Designing a minibinder for a Bifidobacterium IrrE-like protein

The starting design is a 66-residue minibinder that pairs its first strand with a strand of the target, an IrrE N-terminal-like domain-containing protein from Bifidobacterium. No binder here has been made or tested; all structures and outcomes are computed.

Target: MVAVLPVSAHLNYGPMRMLLYEVAPGLTVGSAILAGDLHGVYDLLHDTIVIDRTMTYTRKRCTLVHELVHHAYGDRGHQREHRCRIVTARLLIDEQEYASAETMYEGDPWLMADELNVTVQIVLDYREWLNERGR

Starting design: MPDSVVLGGPAISERVDDDGNLVREYEFTAANGDSDDDRYVYDLTIKQDADGDLDVKSTVVRKVDD

In silico complex, binder last:
Amino acid sequence: MVAVLPVSAHLNYGPMRMLLYEVAPGLTVGSAILAGDLHGVYDLLHDTIVIDRTMTYTRKRCTLVHELVHHAYGDRGHQREHRCRIVTARLLIDEQEYASAETMYEGDPWLMADELNVTVQIVLDYREWLNERGR
Amino acid sequence: MPDSVVLGGPAISERVDDDGNLVREYEFTAANGDSDDDRYVYDLTIKQDADGDLDVKSTVVRKVDD
């Protein structure tokens, strides 16, 4: 059973953090400088999310949603990472806005990512979902 | 592609320090911007004070030789 996530395509990182204090009081969200290529940490047993402080606000937004999806599904490890990426992209991208951006920028994922306020990886993951849907 | 780690089990160490902070320590392996063949050991310490605020430290300890 999939929990309803308190996110939308137009909710930026700061307001999303504030909303979580109200709708998810058992969830702790913090930030820190993380070593290596770590962007986010989800701690299942303590309901804790840590976001890398050094990222742009756009990347923080995408990473926070990614961890919220892990939280919503109760993921224990990486075996559900593909599902997490697809659900994250679907939460962050409005279908009509995607279609408009694709037309406007002739499918250039970098320009589309800027327009949609997501990382390029989110655009690519959304395309993967569209391809899977068409099977 | 975001590098996220999911800590699905208990910390390797959990204690309350002299200031009353809950200190949890973890060790895990993950990639570090390299190919799928290059994995690294990370140490991660999550310290939470009475207000619920986090102080987190992480370190790339070593490359896995396997």

Binder Asp3, Val5 and Leu7 form backbone hydrogen bonds along the target from His39 to Leu44. Binder Arg24 and Tyr26 meet target Asp43, binder Phe28 and Tyr42 cover target Leu38, and the binder's fifth strand lies across target Thr28, Ala32, Ala35 and Val50. Each design modifies the best binder so far, and its substitutions carry forward only if it improves the prediction.

1. The first design changes aspartate 3 to proline, arginine 24 to lysine and valine 56 to leucine. Asp3 pairs with target His39, Arg24 engages target Asp43 and His46, and Val56 touches target Ala32 and Val50. Together, the substitutions produce a large predicted loss in binding. No reliable pose emerges. Proline lacks a backbone NH and may disturb pairing, but its effect is not isolated.

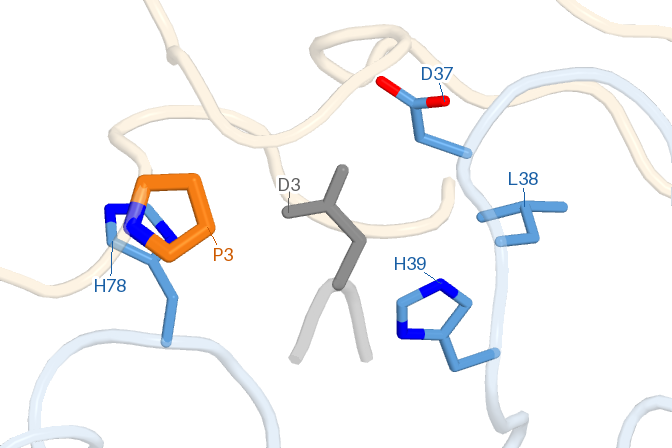
Aspartate 3 to proline overlaid on the earlier pose, with the old side chain gray, the new one orange, and target Asp37, Leu38, His39 and His78 blue. Dashes in these pictures mark polar contacts in a single prediction; the text follows the consensus of the predictions, so the two can differ.

2. Aspartate 3, paired with target His39, goes to arginine, as does glycine 8, which grazes target Leu44, Leu45 and Arg76. For predicted binding, the pair is beneficial, and both carry forward. Arg3 rests against target Asp37 and Leu38 and adds a backbone bond to Gly40, while Arg8 forms a salt bridge with target Asp75. Positive charge plausibly suits these acidic loops.

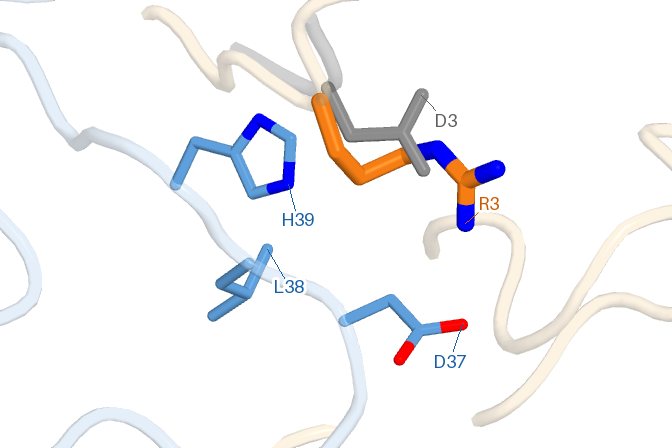
Aspartate 3 to arginine beside target Asp37, Leu38 and His39.

3. Arginine 3 goes to tyrosine and glycine 33 to asparagine. Both originals contact target Asp37, the glycine through its backbone. Modelled association is strongly disfavored relative to the best design so far. Tyr3 keeps its backbone pairing but loses the packing, and Asn33 makes no lasting contact, suggesting a loosened hold on that target loop.

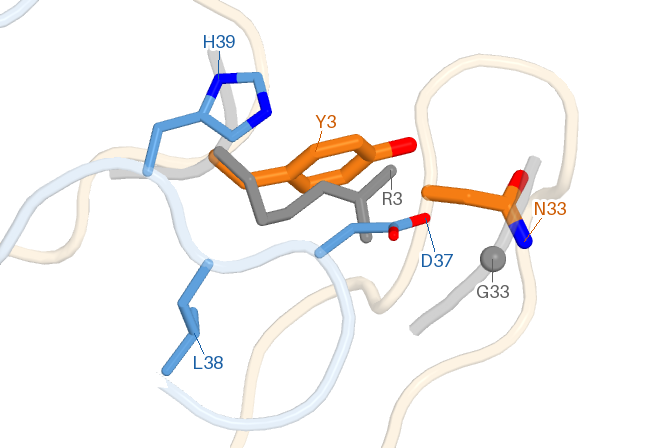
Arginine 3 to tyrosine and glycine 33 to asparagine, with target Asp37, Leu38 and His39.

4. This design changes leucine 7 to lysine, glycine 33 to serine and valine 60 to methionine. The originals touch target Val41, Asp37 and Ala35, respectively. The predicted consequence for complex formation is a large loss. The binder's placement becomes uncertain, perhaps partly because lysine suits the nonpolar target Val41 poorly.

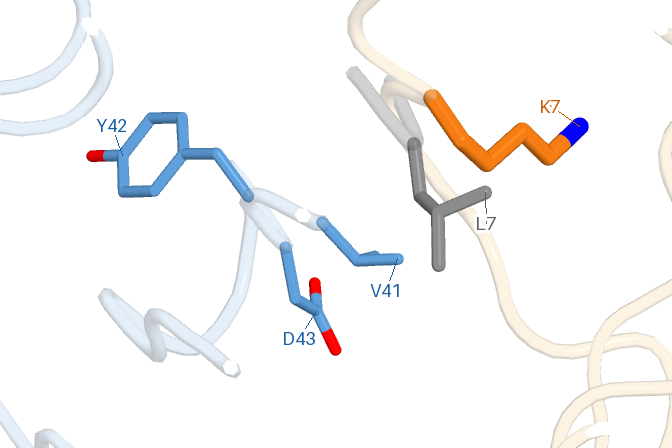
Leucine 7 to lysine overlaid on the earlier pose, with target Val41, Tyr42 and Asp43.

5. Proline 2, against target Gln121, goes to leucine, and glycine 33, bonded to target Asp37, goes to tyrosine. Compared with the best design so far, binding is predicted to be worse. Leu2 reaches target His39, Thr63 and His66, but binder positions 32 and 33 both lose their bonds to target Asp37, which may outweigh the new packing.

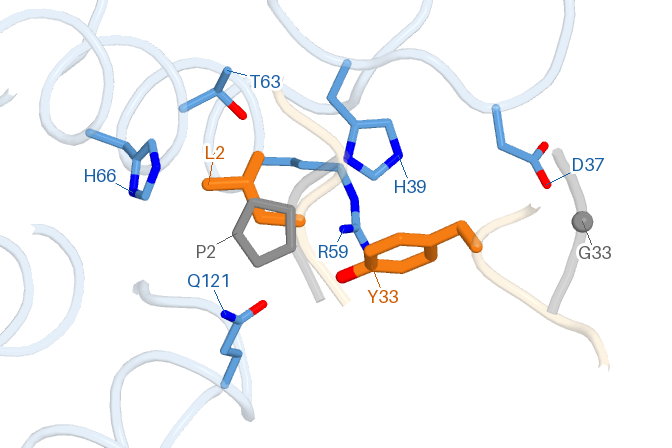
Proline 2 to leucine and glycine 33 to tyrosine, with target Asp37, His39, Thr63, His66 and Gln121.

6. Tyrosine 26 goes to histidine and serine 58 to proline. They hydrogen-bond to target Asp43 and the backbone of target Ala35, respectively. The substitutions produce a steep drop in computed binding, with no dependable pose. Both hydroxyl groups are gone, and proline may also distort the binder's fifth strand.

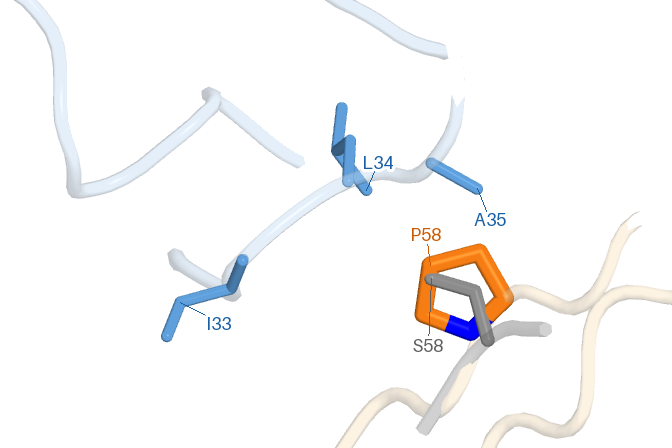
Serine 58 to proline beside target Ile33, Leu34 and Ala35.

7. Next come arginine 8 to glycine, leucine 44 to valine and glutamine 48 to methionine. Arg8 bridges to target Asp75, binder Leu44 brushes target Leu34 and Val41, and Gln48 brushes target Thr28. For predicted binding, the set is highly detrimental. The pose is unresolved. The starting design docks with Gly8, so that reversal is probably not the whole explanation.

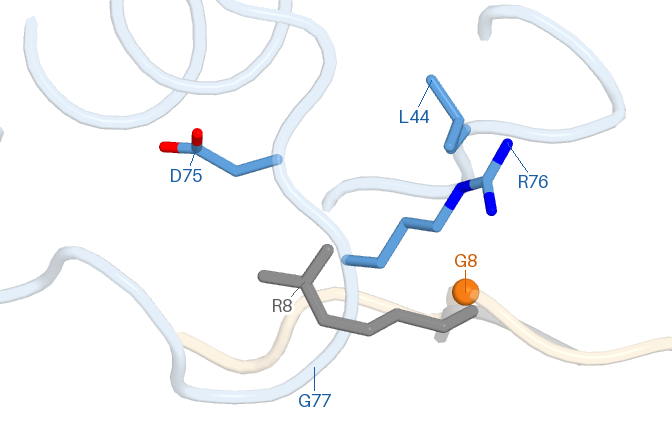
Arginine 8 to glycine near target Leu44, Asp75, Arg76 and Gly77.

8. Leucine 7 goes to valine, alanine 30 to methionine and isoleucine 46 to arginine. Leu7 sits on target Val41, while Ala30 skims target Leu38 and Ile46 skims target Asp43 and Val50. Association is predicted to be heavily disfavored, and no clear arrangement appears. Shortening Leu7 or adding charge at position 46 could upset nonpolar packing.

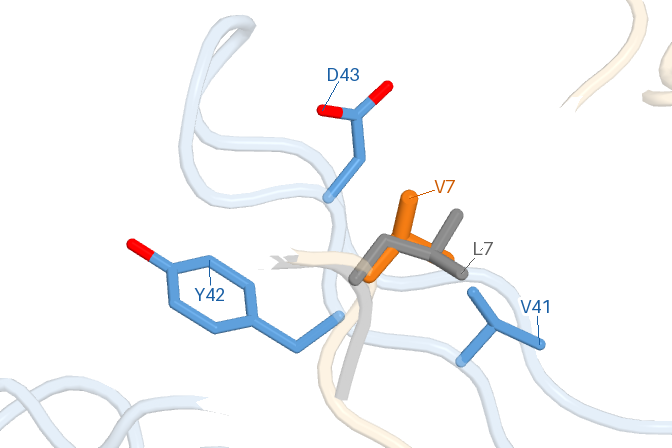
Leucine 7 to valine beside target Val41, Tyr42 and Asp43.

9. This design changes arginine 3 to glutamine, asparagine 32 to tyrosine and isoleucine 46 to lysine. Arg3 and Asn32 hold the target loop around Asp37, and Ile46 lightly touches target Asp43 and Val50. The expected effect on complex formation is a large loss. Without a trustworthy pose, a weakened hold on the loop and the new charge both remain possible causes.

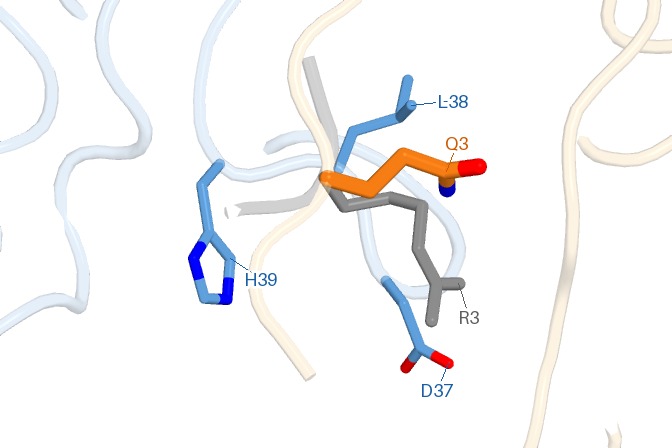
Arginine 3 to glutamine with target Asp37, Leu38 and His39.

10. Arginine 3 goes to histidine, threonine 59 to serine and aspartate 65 to glutamate. Arg3 lies against target Asp37 and Leu38, Thr59 grazes target Ala35, and Asp65 has no regular partner. Against the best design so far, predicted binding is about equivalent, so nothing carries forward. His3 retains the backbone pairing and contact with target Asp37, which may be enough here.

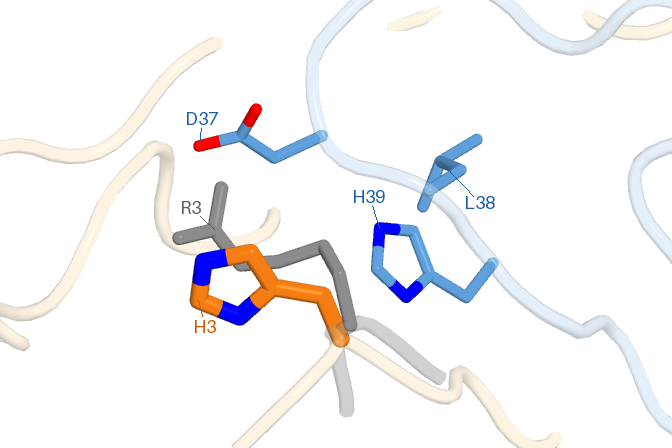
Arginine 3 to histidine with target Asp37, Leu38 and His39.

11. The substitutions are tyrosine 26 to glutamate, alanine 30 to isoleucine and glutamine 48 to threonine. Tyr26 bonds to target Asp43, while the others just reach target Leu38 and Thr28, respectively. Together they produce a large loss in modelled binding, leaving no settled pose. Repulsion between Glu26 and target Asp43 is a plausible contributor.

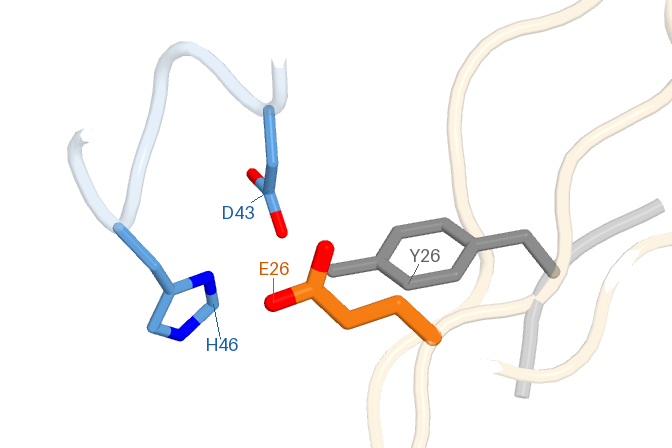
Tyrosine 26 to glutamate overlaid on the earlier pose, with target Asp43 and His46.

12. Glycine 9, which brushes target Leu45, goes to alanine, and leucine 54, resting on target Thr28, goes to arginine. For computed binding, the pair is very detrimental. The binder cannot be placed reliably. Arginine may fit the leucine's packing site poorly, or alanine may restrict the binder's loop.

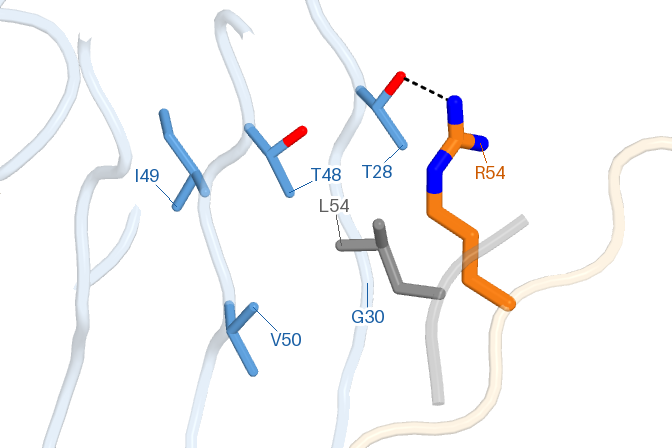
Leucine 54 to arginine near target Thr28, Gly30, Thr48, Ile49 and Val50.

13. Methionine 1 goes to glycine, alanine 31 to proline and valine 60 to isoleucine. Met1 touches target Arg85 and Gln121, Ala31 has no stable contact, and Val60 meets target Ala35. Predicted association is favored over the best design so far, and all three carry forward. Gly1 makes a backbone bond to target Gln121, and Ile60 grazes target Ala35 and Gly36. Pro31 might stiffen its loop, but the contacts offer no clear explanation.

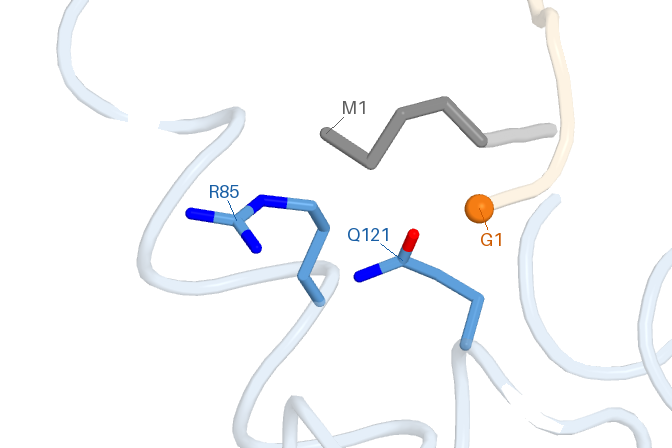
Methionine 1 to glycine near target Arg85 and Gln121.

14. This design changes alanine 11 to proline, leucine 22 to histidine and lysine 57 to glutamate. None of the originals consistently touches the target. The predicted consequence for complex formation is a gain, and all three are kept. Only His22 reaches the target, brushing His46. Elsewhere, binder Arg24 gains a bond to target Thr48 and binder Tyr26 settles against target Asp43, although some other packing is lost. The benefit may be indirect.

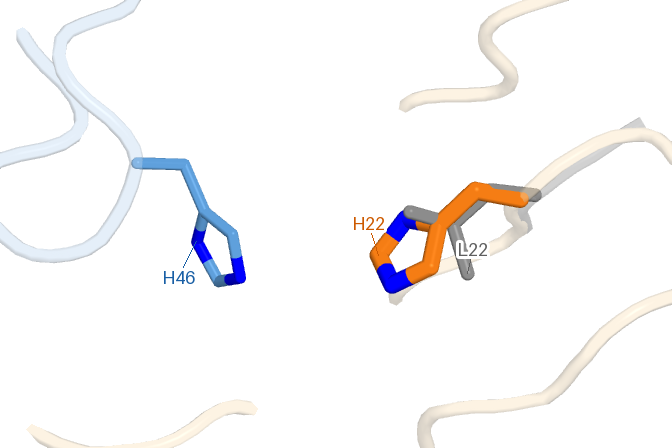
Leucine 22 to histidine beside target His46.

15. Valine 6 goes to lysine, histidine 22 to tyrosine and glutamine 48 to isoleucine. Val6 lies against target Tyr42 and His70, while the others skim target His46 and Thr28, respectively. Compared with the best design so far, binding is predicted to be far worse. Lys6 and Tyr22 keep the same neighbors, and Ile48 loses a marginal contact. Charge at position 6 may be costly, but the contacts do not explain the drop.

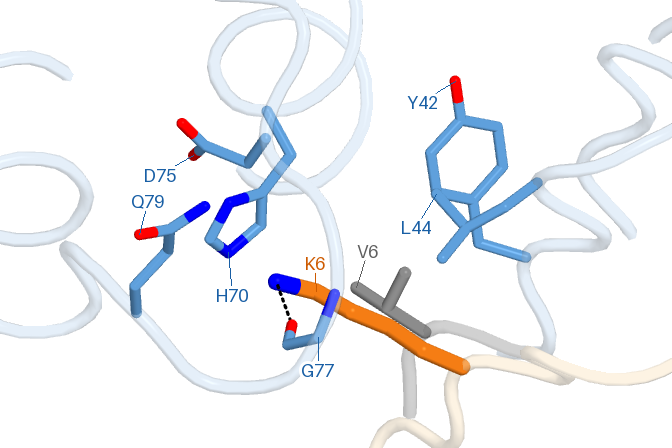
Valine 6 to lysine among target Tyr42, Leu44, His70 and Asp75.

16. Glycine 1 goes to glutamine, arginine 8 to alanine and arginine 24 to isoleucine. By now Gly1 has no persistent contact and Arg8 only grazes the target around Asp75, but Arg24 bonds to target Asp43, His46 and Thr48. The substitutions produce a large predicted loss in binding, without a credible pose. Removing the Arg24 network seems the likeliest cause.

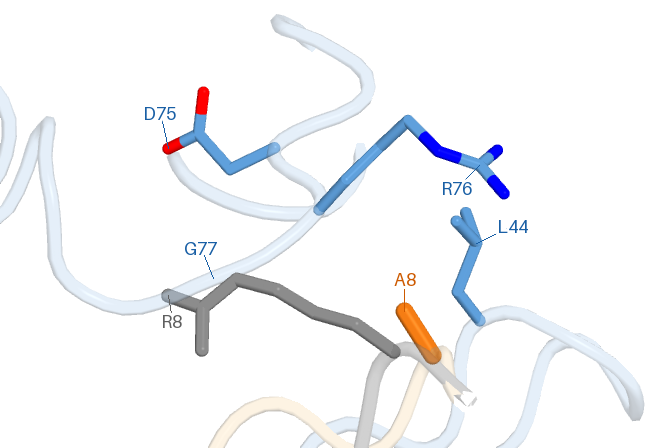
Arginine 8 to alanine near target Leu44, Asp75, Arg76 and Gly77.

17. This design changes glycine 1 to aspartate, arginine 3 to histidine and arginine 8 to serine. Gly1 and Arg8 contribute little contact, while Arg3 now forms a salt bridge with target Asp37. For predicted binding, the set is detrimental. Asp1 bonds to target His39 and Glu81, and His3 and Ser8 bond to the target backbone at Asp37 and Arg76. These bonds may not offset losing positive charge near acidic loops.

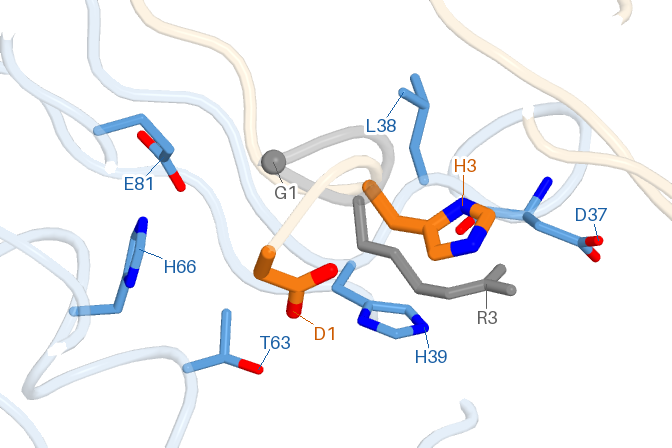
Arginine 3 to histidine and glycine 1 to aspartate, with target Asp37, Leu38, His39 and Glu81.

The best overall is design 14, which has a confidently modelled interface and is predicted to bind far better than the start. It carries Arg3 and Arg8 from design 2, Gly1, Pro31 and Ile60 from design 13, and its own Pro11, His22 and Glu57.

Final design: GPRSVVLRGPPISERVDDDGNHVREYEFTAPNGDSDDDRYVYDLTIKQDADGDLDVESTIVRKVDD

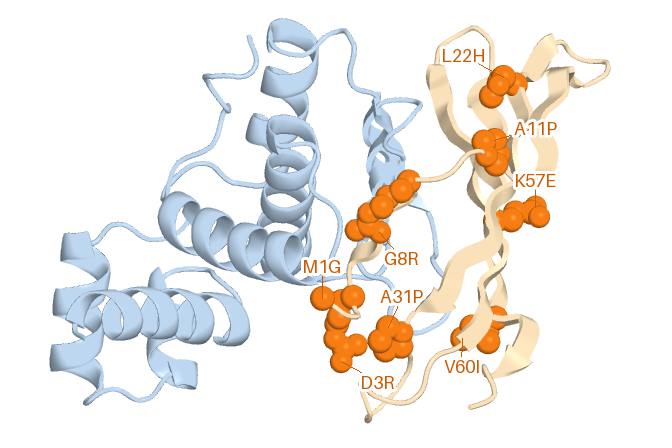
The final complex, with the target pale blue, the binder pale orange and side chains that differ from the start as orange spheres.

The predictions favor a binder whose residues 3, 5 and 7 pair with the target backbone, with nonpolar Val6 against target Tyr42 and His70 and Leu7 against target Val41. They favor hydrogen-bond donors facing the target's acids: Arg24 and Tyr26 at target Asp43, Ser4 at target Glu67, and Arg3 at target Asp37, where histidine is tolerated in one setting. Arg8 may help near target Asp75, though its salt bridge does not persist. The best design also keeps Asn32 and Gly33 bonded to target Asp37, Ser58 bonded to target Ala35, aromatic Phe28 and Tyr42 over target Leu38, and aliphatic Leu54 and Val56 across target Thr28, Ala32 and Val50.

The predictions disfavor designs that put charge at binder positions 6, 7, 46 or 54, an acid at 26, any side chain at 33 or proline at 3 or 58, or that replace Arg24. Every design combines substitutions, so these preferences remain inferences about the individual positions.